The starting design was a nanobody modelled against a nitrogen fixation protein from Rhodobacterales, gripping it mainly through the CDR2 and CDR3 loops. Every structure and outcome described here was computed, and none was measured.

Target sequence: MGSPEKGVPEVTSTGADRTCPSARCEPGATLLGVKGEDGRINHLRTAMPIDAHFVDTARQAGPPEQRMRFASRCATEGCSQWTGSRCGVIDRVLTHLGTMDLPVQNGLPACPIRATCRWFDQTGAAACHACTYVTTDNASAHI

Starting nanobody: QVQLQESGGGLVQAGGSLRLSCAASGNIGSFIVLGWYRQAPGKEREFVAAILGDDIAIYADSVKGRFTISRDNAKNTVYLQMNSLKPEDTAVYYCASVIVDYWGQGTQVTVSS

Residues are numbered sequentially along each chain, not by an antibody scheme. In CDR2, Leu52, Ile56 and Ile58 gathered around the target's helical Phe54, while Asp54 formed a salt bridge with target Arg67. CDR3 ran alongside target Arg45, hydrogen bonding to it through the backbone. From the framework, Phe47 rested on target Met48 and Lys64 paired with target Asp51. This design was the initial baseline, the best so far, on which variants were built and against which they were compared.

The first variant put arginine in place of Ser30, which grazed target Glu37 from CDR1, and glycine in place of Leu52, which lay against target Leu31 and Phe54. Following these replacements, the complex showed greatly impaired predicted binding. No reliable pose emerged. Glycine probably left a hole in the hydrophobic contact, though the arginine may have contributed.

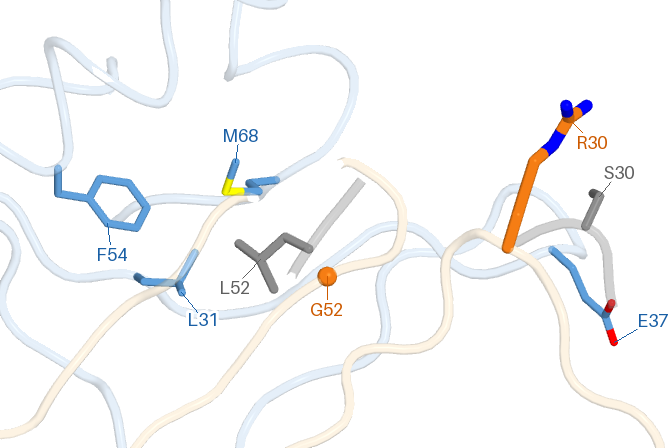
Glycine in place of Leu52 and arginine in place of Ser30, near target Leu31, Glu37, Phe54 and Met68, with old side chains gray, new ones orange and target residues blue. Throughout, dashed lines are the polar contacts of just the one model drawn; a bond that most other predictions lack is treated as absent in the text.

Next came leucine in place of Val98, a CDR3 residue that touched target Met48 and shared a backbone hydrogen bond with Arg45. With this change, recognition of the target was predicted to improve. Leucine kept both contacts, and binder Val33 now met target Leu44. The longer side chain may have filled this nonpolar patch better. Leu98 entered the baseline.

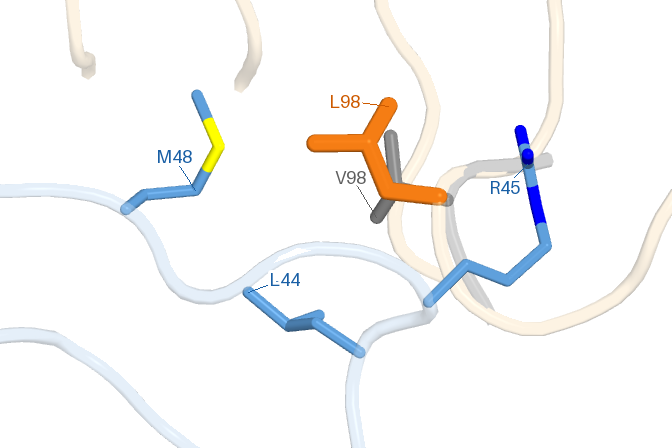
Leucine in place of Val98, beside target Leu44, Arg45 and Met48.

A CDR2 variant had proline in place of Asp55, which had no lasting contact, and asparagine in place of Ile58, which sat on target Met48 and Phe54. The pair reduced predicted affinity. Proline only brushed target Thr57. Asparagine kept Met48 and hydrogen bonded to the backbone of target Pro49 but lost Phe54, while binder Leu98 lost Met48. A polar group may be a poor exchange for hydrophobic cover, although proline could also have strained the loop.

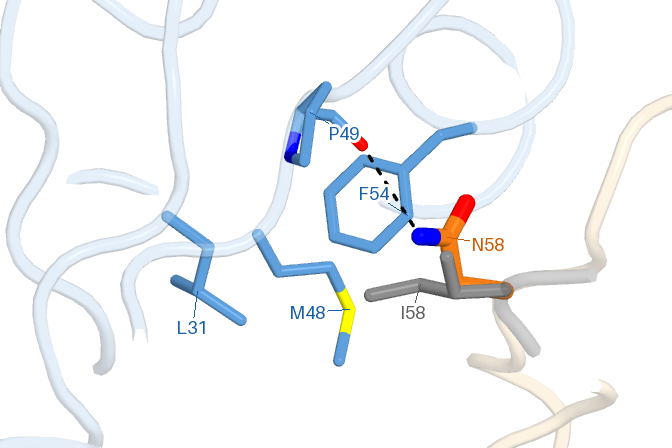
Asparagine in place of Ile58, near target Met48, Pro49 and Phe54.

Methionine in place of Ile58 altered that same contact with target Met48 and Phe54. Afterwards, the modelled complex showed essentially unchanged binding. Methionine reached both partners, suggesting that nonpolar bulk mattered here more than exact shape. Isoleucine stayed.

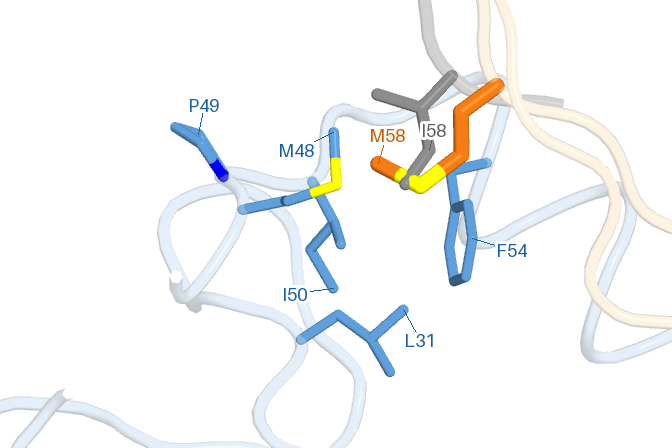
Methionine in place of Ile58, near target Met48 and Phe54.

Another variant combined leucine in place of Val33, which touched target Val34 and Leu44, with threonine in place of Ile99, which touched target Asn42. With both made, recognition was expected to deteriorate. Leu33 held Val34 but not Leu44, Thr99 stayed on Asn42, and binder Trp103 reached target Arg45. Either the lost Leu44 contact or the smaller, more polar threonine could have been responsible.

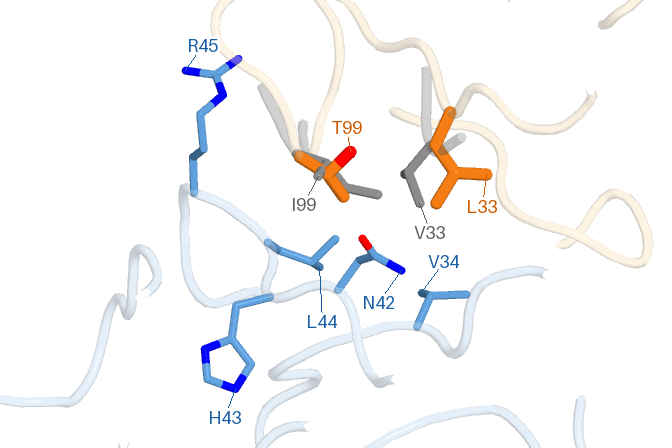
Leucine in place of Val33 and threonine in place of Ile99, near target Val34, Asn42 and Leu44.

Tyrosine in place of Asp55, which had no regular partner, was tried with isoleucine in place of Leu98, which contacted target Arg45 and Met48. These replacements sharply reduced predicted affinity. Tyrosine merely skimmed target Thr57. Isoleucine kept leucine's contacts and added target Leu44, but binder Val33 lost both Val34 and Leu44. Branching near the backbone may have disturbed the neighboring packing, though tyrosine cannot be excluded.

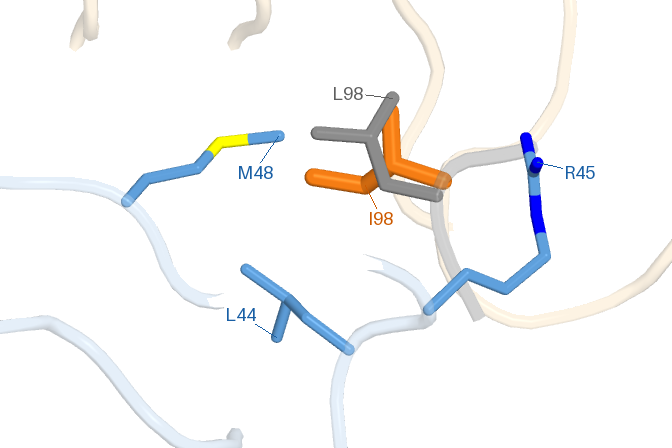
Isoleucine in place of Leu98, beside target Leu44, Arg45 and Met48.

Lysine was then put in place of Ser30, which had no consistent contact in this baseline. Following the replacement, computed binding was about the same. Lysine found no steady partner either, despite the nearby target Glu37, and was not kept. Its tolerance hints that glycine was the greater problem in the first variant.

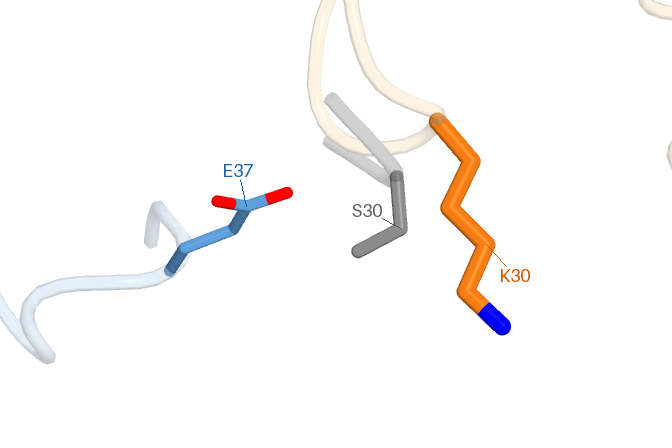
Lysine in place of Ser30, with target Glu37.

The next variant placed leucine in place of Ile32, a CDR1 residue without a stable contact, and asparagine in place of Val100, whose backbone bonded to target Arg45. Recognition was predicted to improve. Leu32 settled on target Val34 and Asn42, and Asn100 preserved the backbone bond. In the framework, Tyr37 touched and hydrogen bonded to target Glu5, and Glu46 met target Lys6. Leucine's differently branched shape plausibly reached the target's strands better, but neither replacement was tested alone. Both joined the baseline.

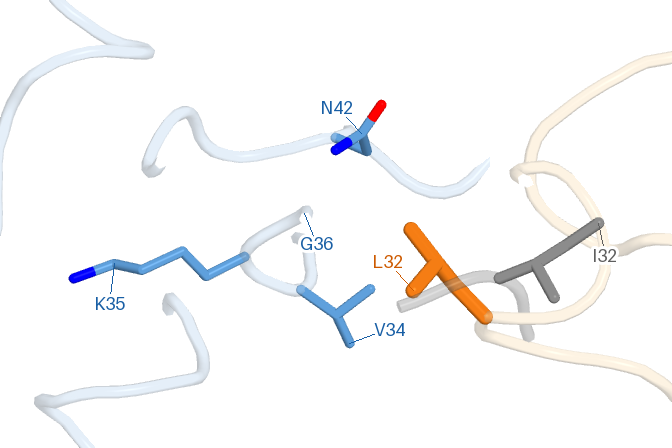
Leucine in place of Ile32, near target Val34, Gly36 and Asn42.

Glutamate in place of Asp54 lengthened the side chain that lay against target Arg67 and formed a salt bridge with it. The replacement was roughly neutral for predicted affinity. Yet glutamate made no persistent contact, and binder Leu52 lost target Phe54. The salt bridge apparently contributed little, as is common for exposed charge pairs. Aspartate remained.

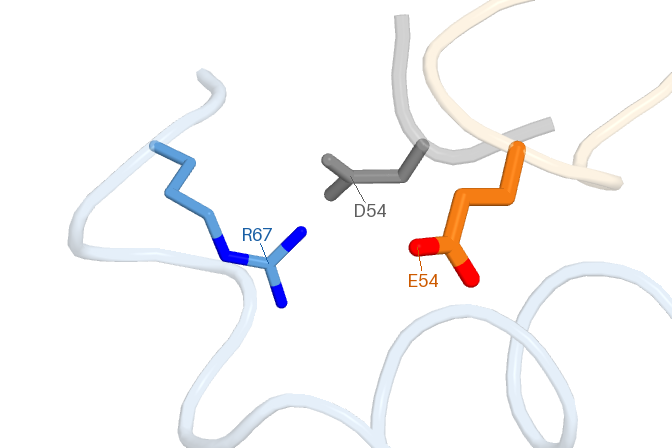
Glutamate in place of Asp54, with target Arg67.

In CDR3, aspartate in place of Ala96, which lightly touched target Arg45, accompanied glutamine in place of Leu98, which bonded to Arg45 and rested on Met48. Following these changes, the complex showed severely impaired predicted binding. Asp96 formed a salt bridge with Arg45, but Gln98 touched only target Leu44. The pose shifted, with binder Ala50 meeting Met48 and the framework contacts to target Glu5 and Lys6 disappearing. The new charge pair probably could not make up for the lost backbone pairing and hydrophobic contact.

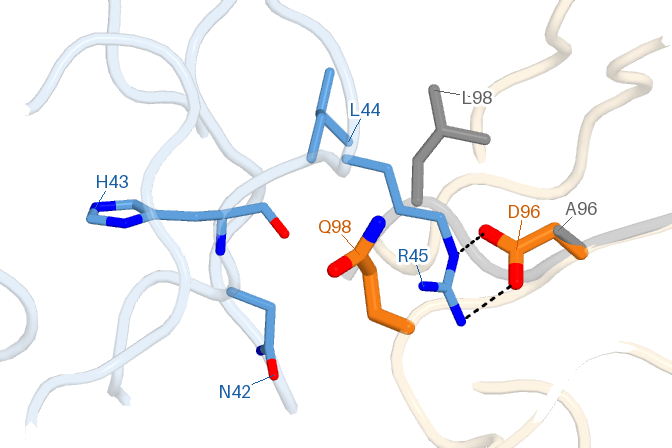
Glutamine in place of Leu98 and aspartate in place of Ala96, near target Leu44 and Arg45, with the old binder laid onto the new pose.

Methionine in place of Ile58, the residue on target Met48 and Phe54, was tried again on the newer baseline. Recognition was expected to continue much as before. Methionine again held both partners. Binder Trp103 gained target Arg45, while Val33 lost its target contacts and Tyr37 its hydrogen bond, so those interactions seemed dispensable in this setting. The baseline kept isoleucine.

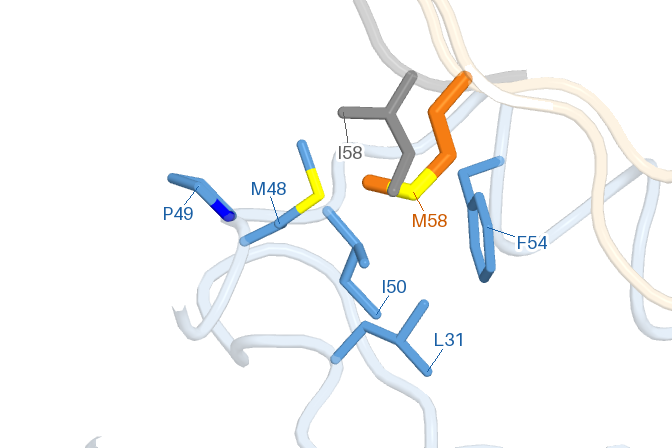
Methionine in place of Ile58, with target Leu31, Met48 and Phe54.

Threonine in place of Asn100 changed a residue that bonded to target Arg45 through its backbone. This replacement left predicted affinity about level and was not adopted. The bond persisted, presumably because it did not depend on the side chain.

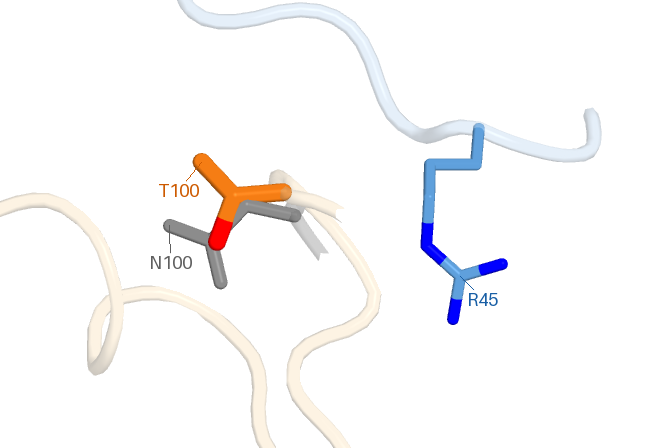
Threonine in place of Asn100, beside target Arg45.

Valine in place of Leu98 restored the starting residue at the contact with target Arg45 and Met48. After this reversal, the modelled complex showed impaired binding. Valine kept both contacts, and binder Phe31 and Trp103 gained others, but Val33 lost target Val34 and Leu44, and Tyr37 lost its hydrogen bond. Leucine had now outperformed valine in two backgrounds, probably through a closer fit.

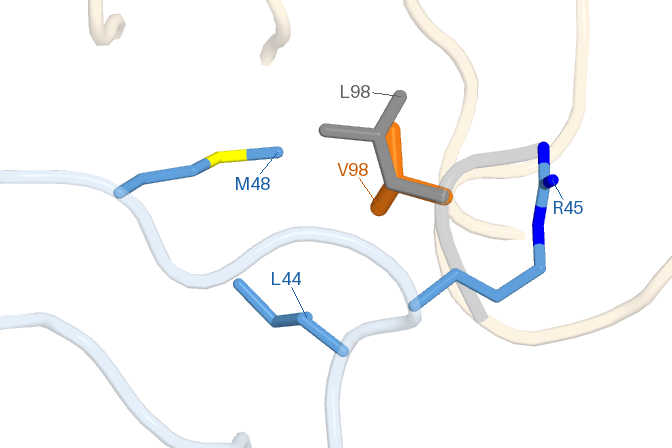
Valine in place of Leu98, beside target Leu44, Arg45 and Met48.

Arginine in place of Asn100 brought a positive charge to the position whose backbone bonded to target Arg45. Recognition was predicted to carry on almost unaltered. The bond survived here too, and asparagine stayed. Such indifference to the side chain suggests, without proving, that Leu32 drove the gain when it arrived with Asn100.

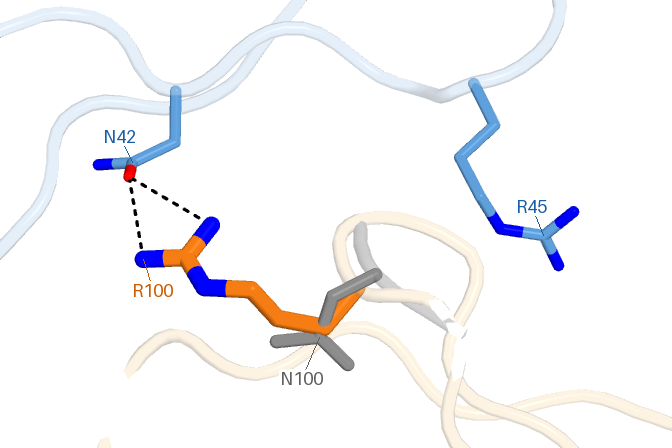
Arginine in place of Asn100, near target Asn42 and Arg45.

Lysine in place of Ser97 altered another CDR3 residue with a backbone bond to target Arg45. The replacement drastically reduced predicted affinity. No dependable pose was found, so contacts could not explain the result. A long, charged side chain may have been incompatible with the loop's conformation.

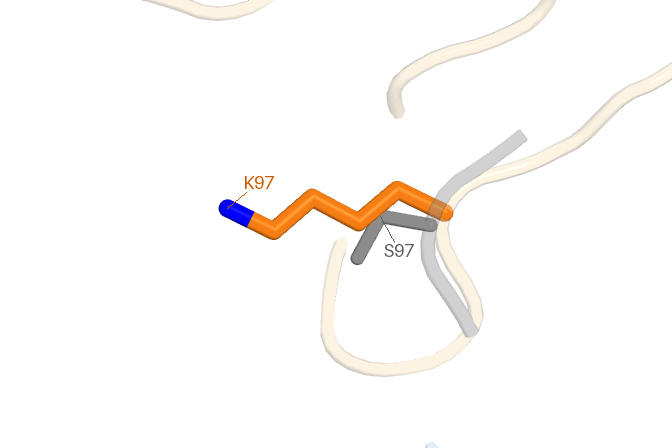
Lysine in place of Ser97, with no target residue close enough to be drawn.

Phenylalanine in place of Leu52, which nestled among target Leu31, Val34, Phe54 and Met68, was paired with alanine in place of Ser97, the backbone partner of target Arg45. Following both, the complex showed much poorer predicted binding. Phe52 lost Met68 and Ala97 had no steady contact. Binder Ala50 and Asp101 gained contacts, while Val33 lost target Val34 and Tyr37 lost target Glu5. The ring may have been too bulky, or serine's hydroxyl may have supported CDR3, and the variant could not separate these possibilities.

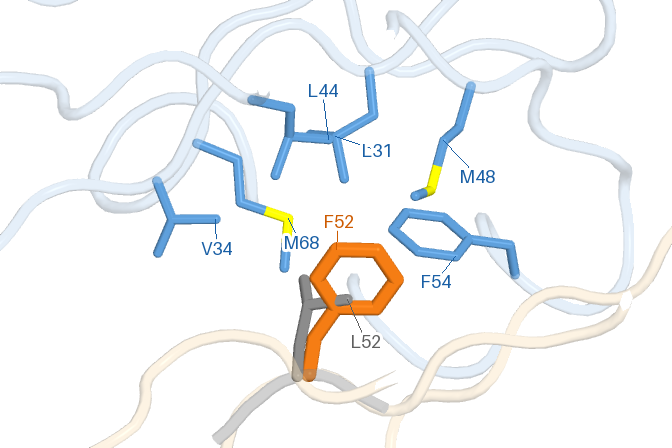
Phenylalanine in place of Leu52, among target Leu31, Val34, Phe54 and Met68.

Leucine in place of Ile99 reshaped the side chain lying on target Asn42 and Leu44. With this change, recognition was expected to deteriorate. Both contacts remained, although binder Phe47 and Ala60 lost target Gly7. The local contacts did not explain the decline, but isoleucine's branching may better suit an extended backbone.

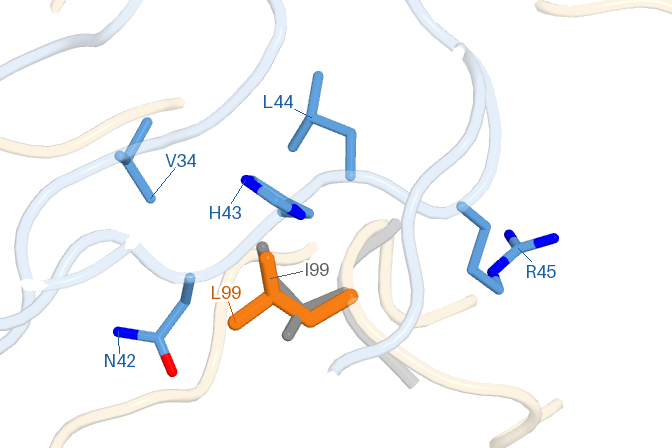
Leucine in place of Ile99, near target Asn42 and Leu44.

In CDR2, arginine in place of Gly53, which had no lasting contact, came with valine in place of Ile56, which touched target Phe54 and Ala58. Together they enhanced predicted affinity. Arg53 only grazed target Glu37, whereas Val56 kept both partners and added Thr57 and Met68. Binder Leu98 gained target Leu44 as Val33 lost it, and framework contacts with target Lys6 disappeared. The smaller valine may have let the loop sit closer to the helix, though arginine could have helped through attraction to Glu37. Both were carried forward.

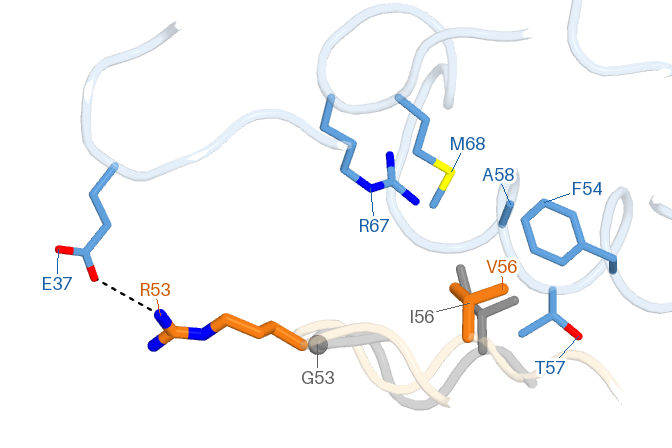
Arginine in place of Gly53 and valine in place of Ile56, near target Glu37, Phe54, Thr57, Ala58 and Met68.

That variant was the best overall, with a confidently modelled interface and far better predicted binding than the start. It carried Leu32, Arg53, Val56, Leu98 and Asn100.

Final nanobody: QVQLQESGGGLVQAGGSLRLSCAASGNIGSFLVLGWYRQAPGKEREFVAAILRDDVAIYADSVKGRFTISRDNAKNTVYLQMNSLKPEDTAVYYCASLINDYWGQGTQVTVSS

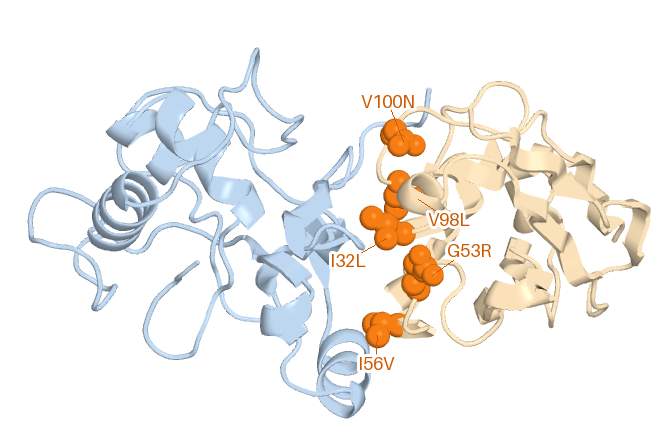
The whole final complex, with the target pale blue, the binder pale orange and side chains that differ from the start as orange spheres.

For this target, the predictions favor well-fitted aliphatic side chains around a CDR3 backbone that hydrogen bonds to target Arg45. The clearest preferences are for binder Leu98 over valine, against target Leu44 and Met48, and for Ile99 over leucine, against target Asn42 and Leu44. Serine is favored at binder position 97, while position 100 accepts varied side chains. In CDR1, Leu32 and Val33 cover target Val34. In CDR2, the models favor leucine at 52 among target Leu31, Val34 and Met68, valine at 56 against the helix, and isoleucine or methionine at 58 over target Met48 and Phe54.

The predictions argue against lysine at binder position 97. Less firmly, because these came paired with other replacements, they argue against glycine or an aromatic ring at 52 and polar residues at 58, 98 or 99. Salt bridges appear secondary, and are not worth gaining at the cost of hydrophobic fit or the backbone pairing with target Arg45.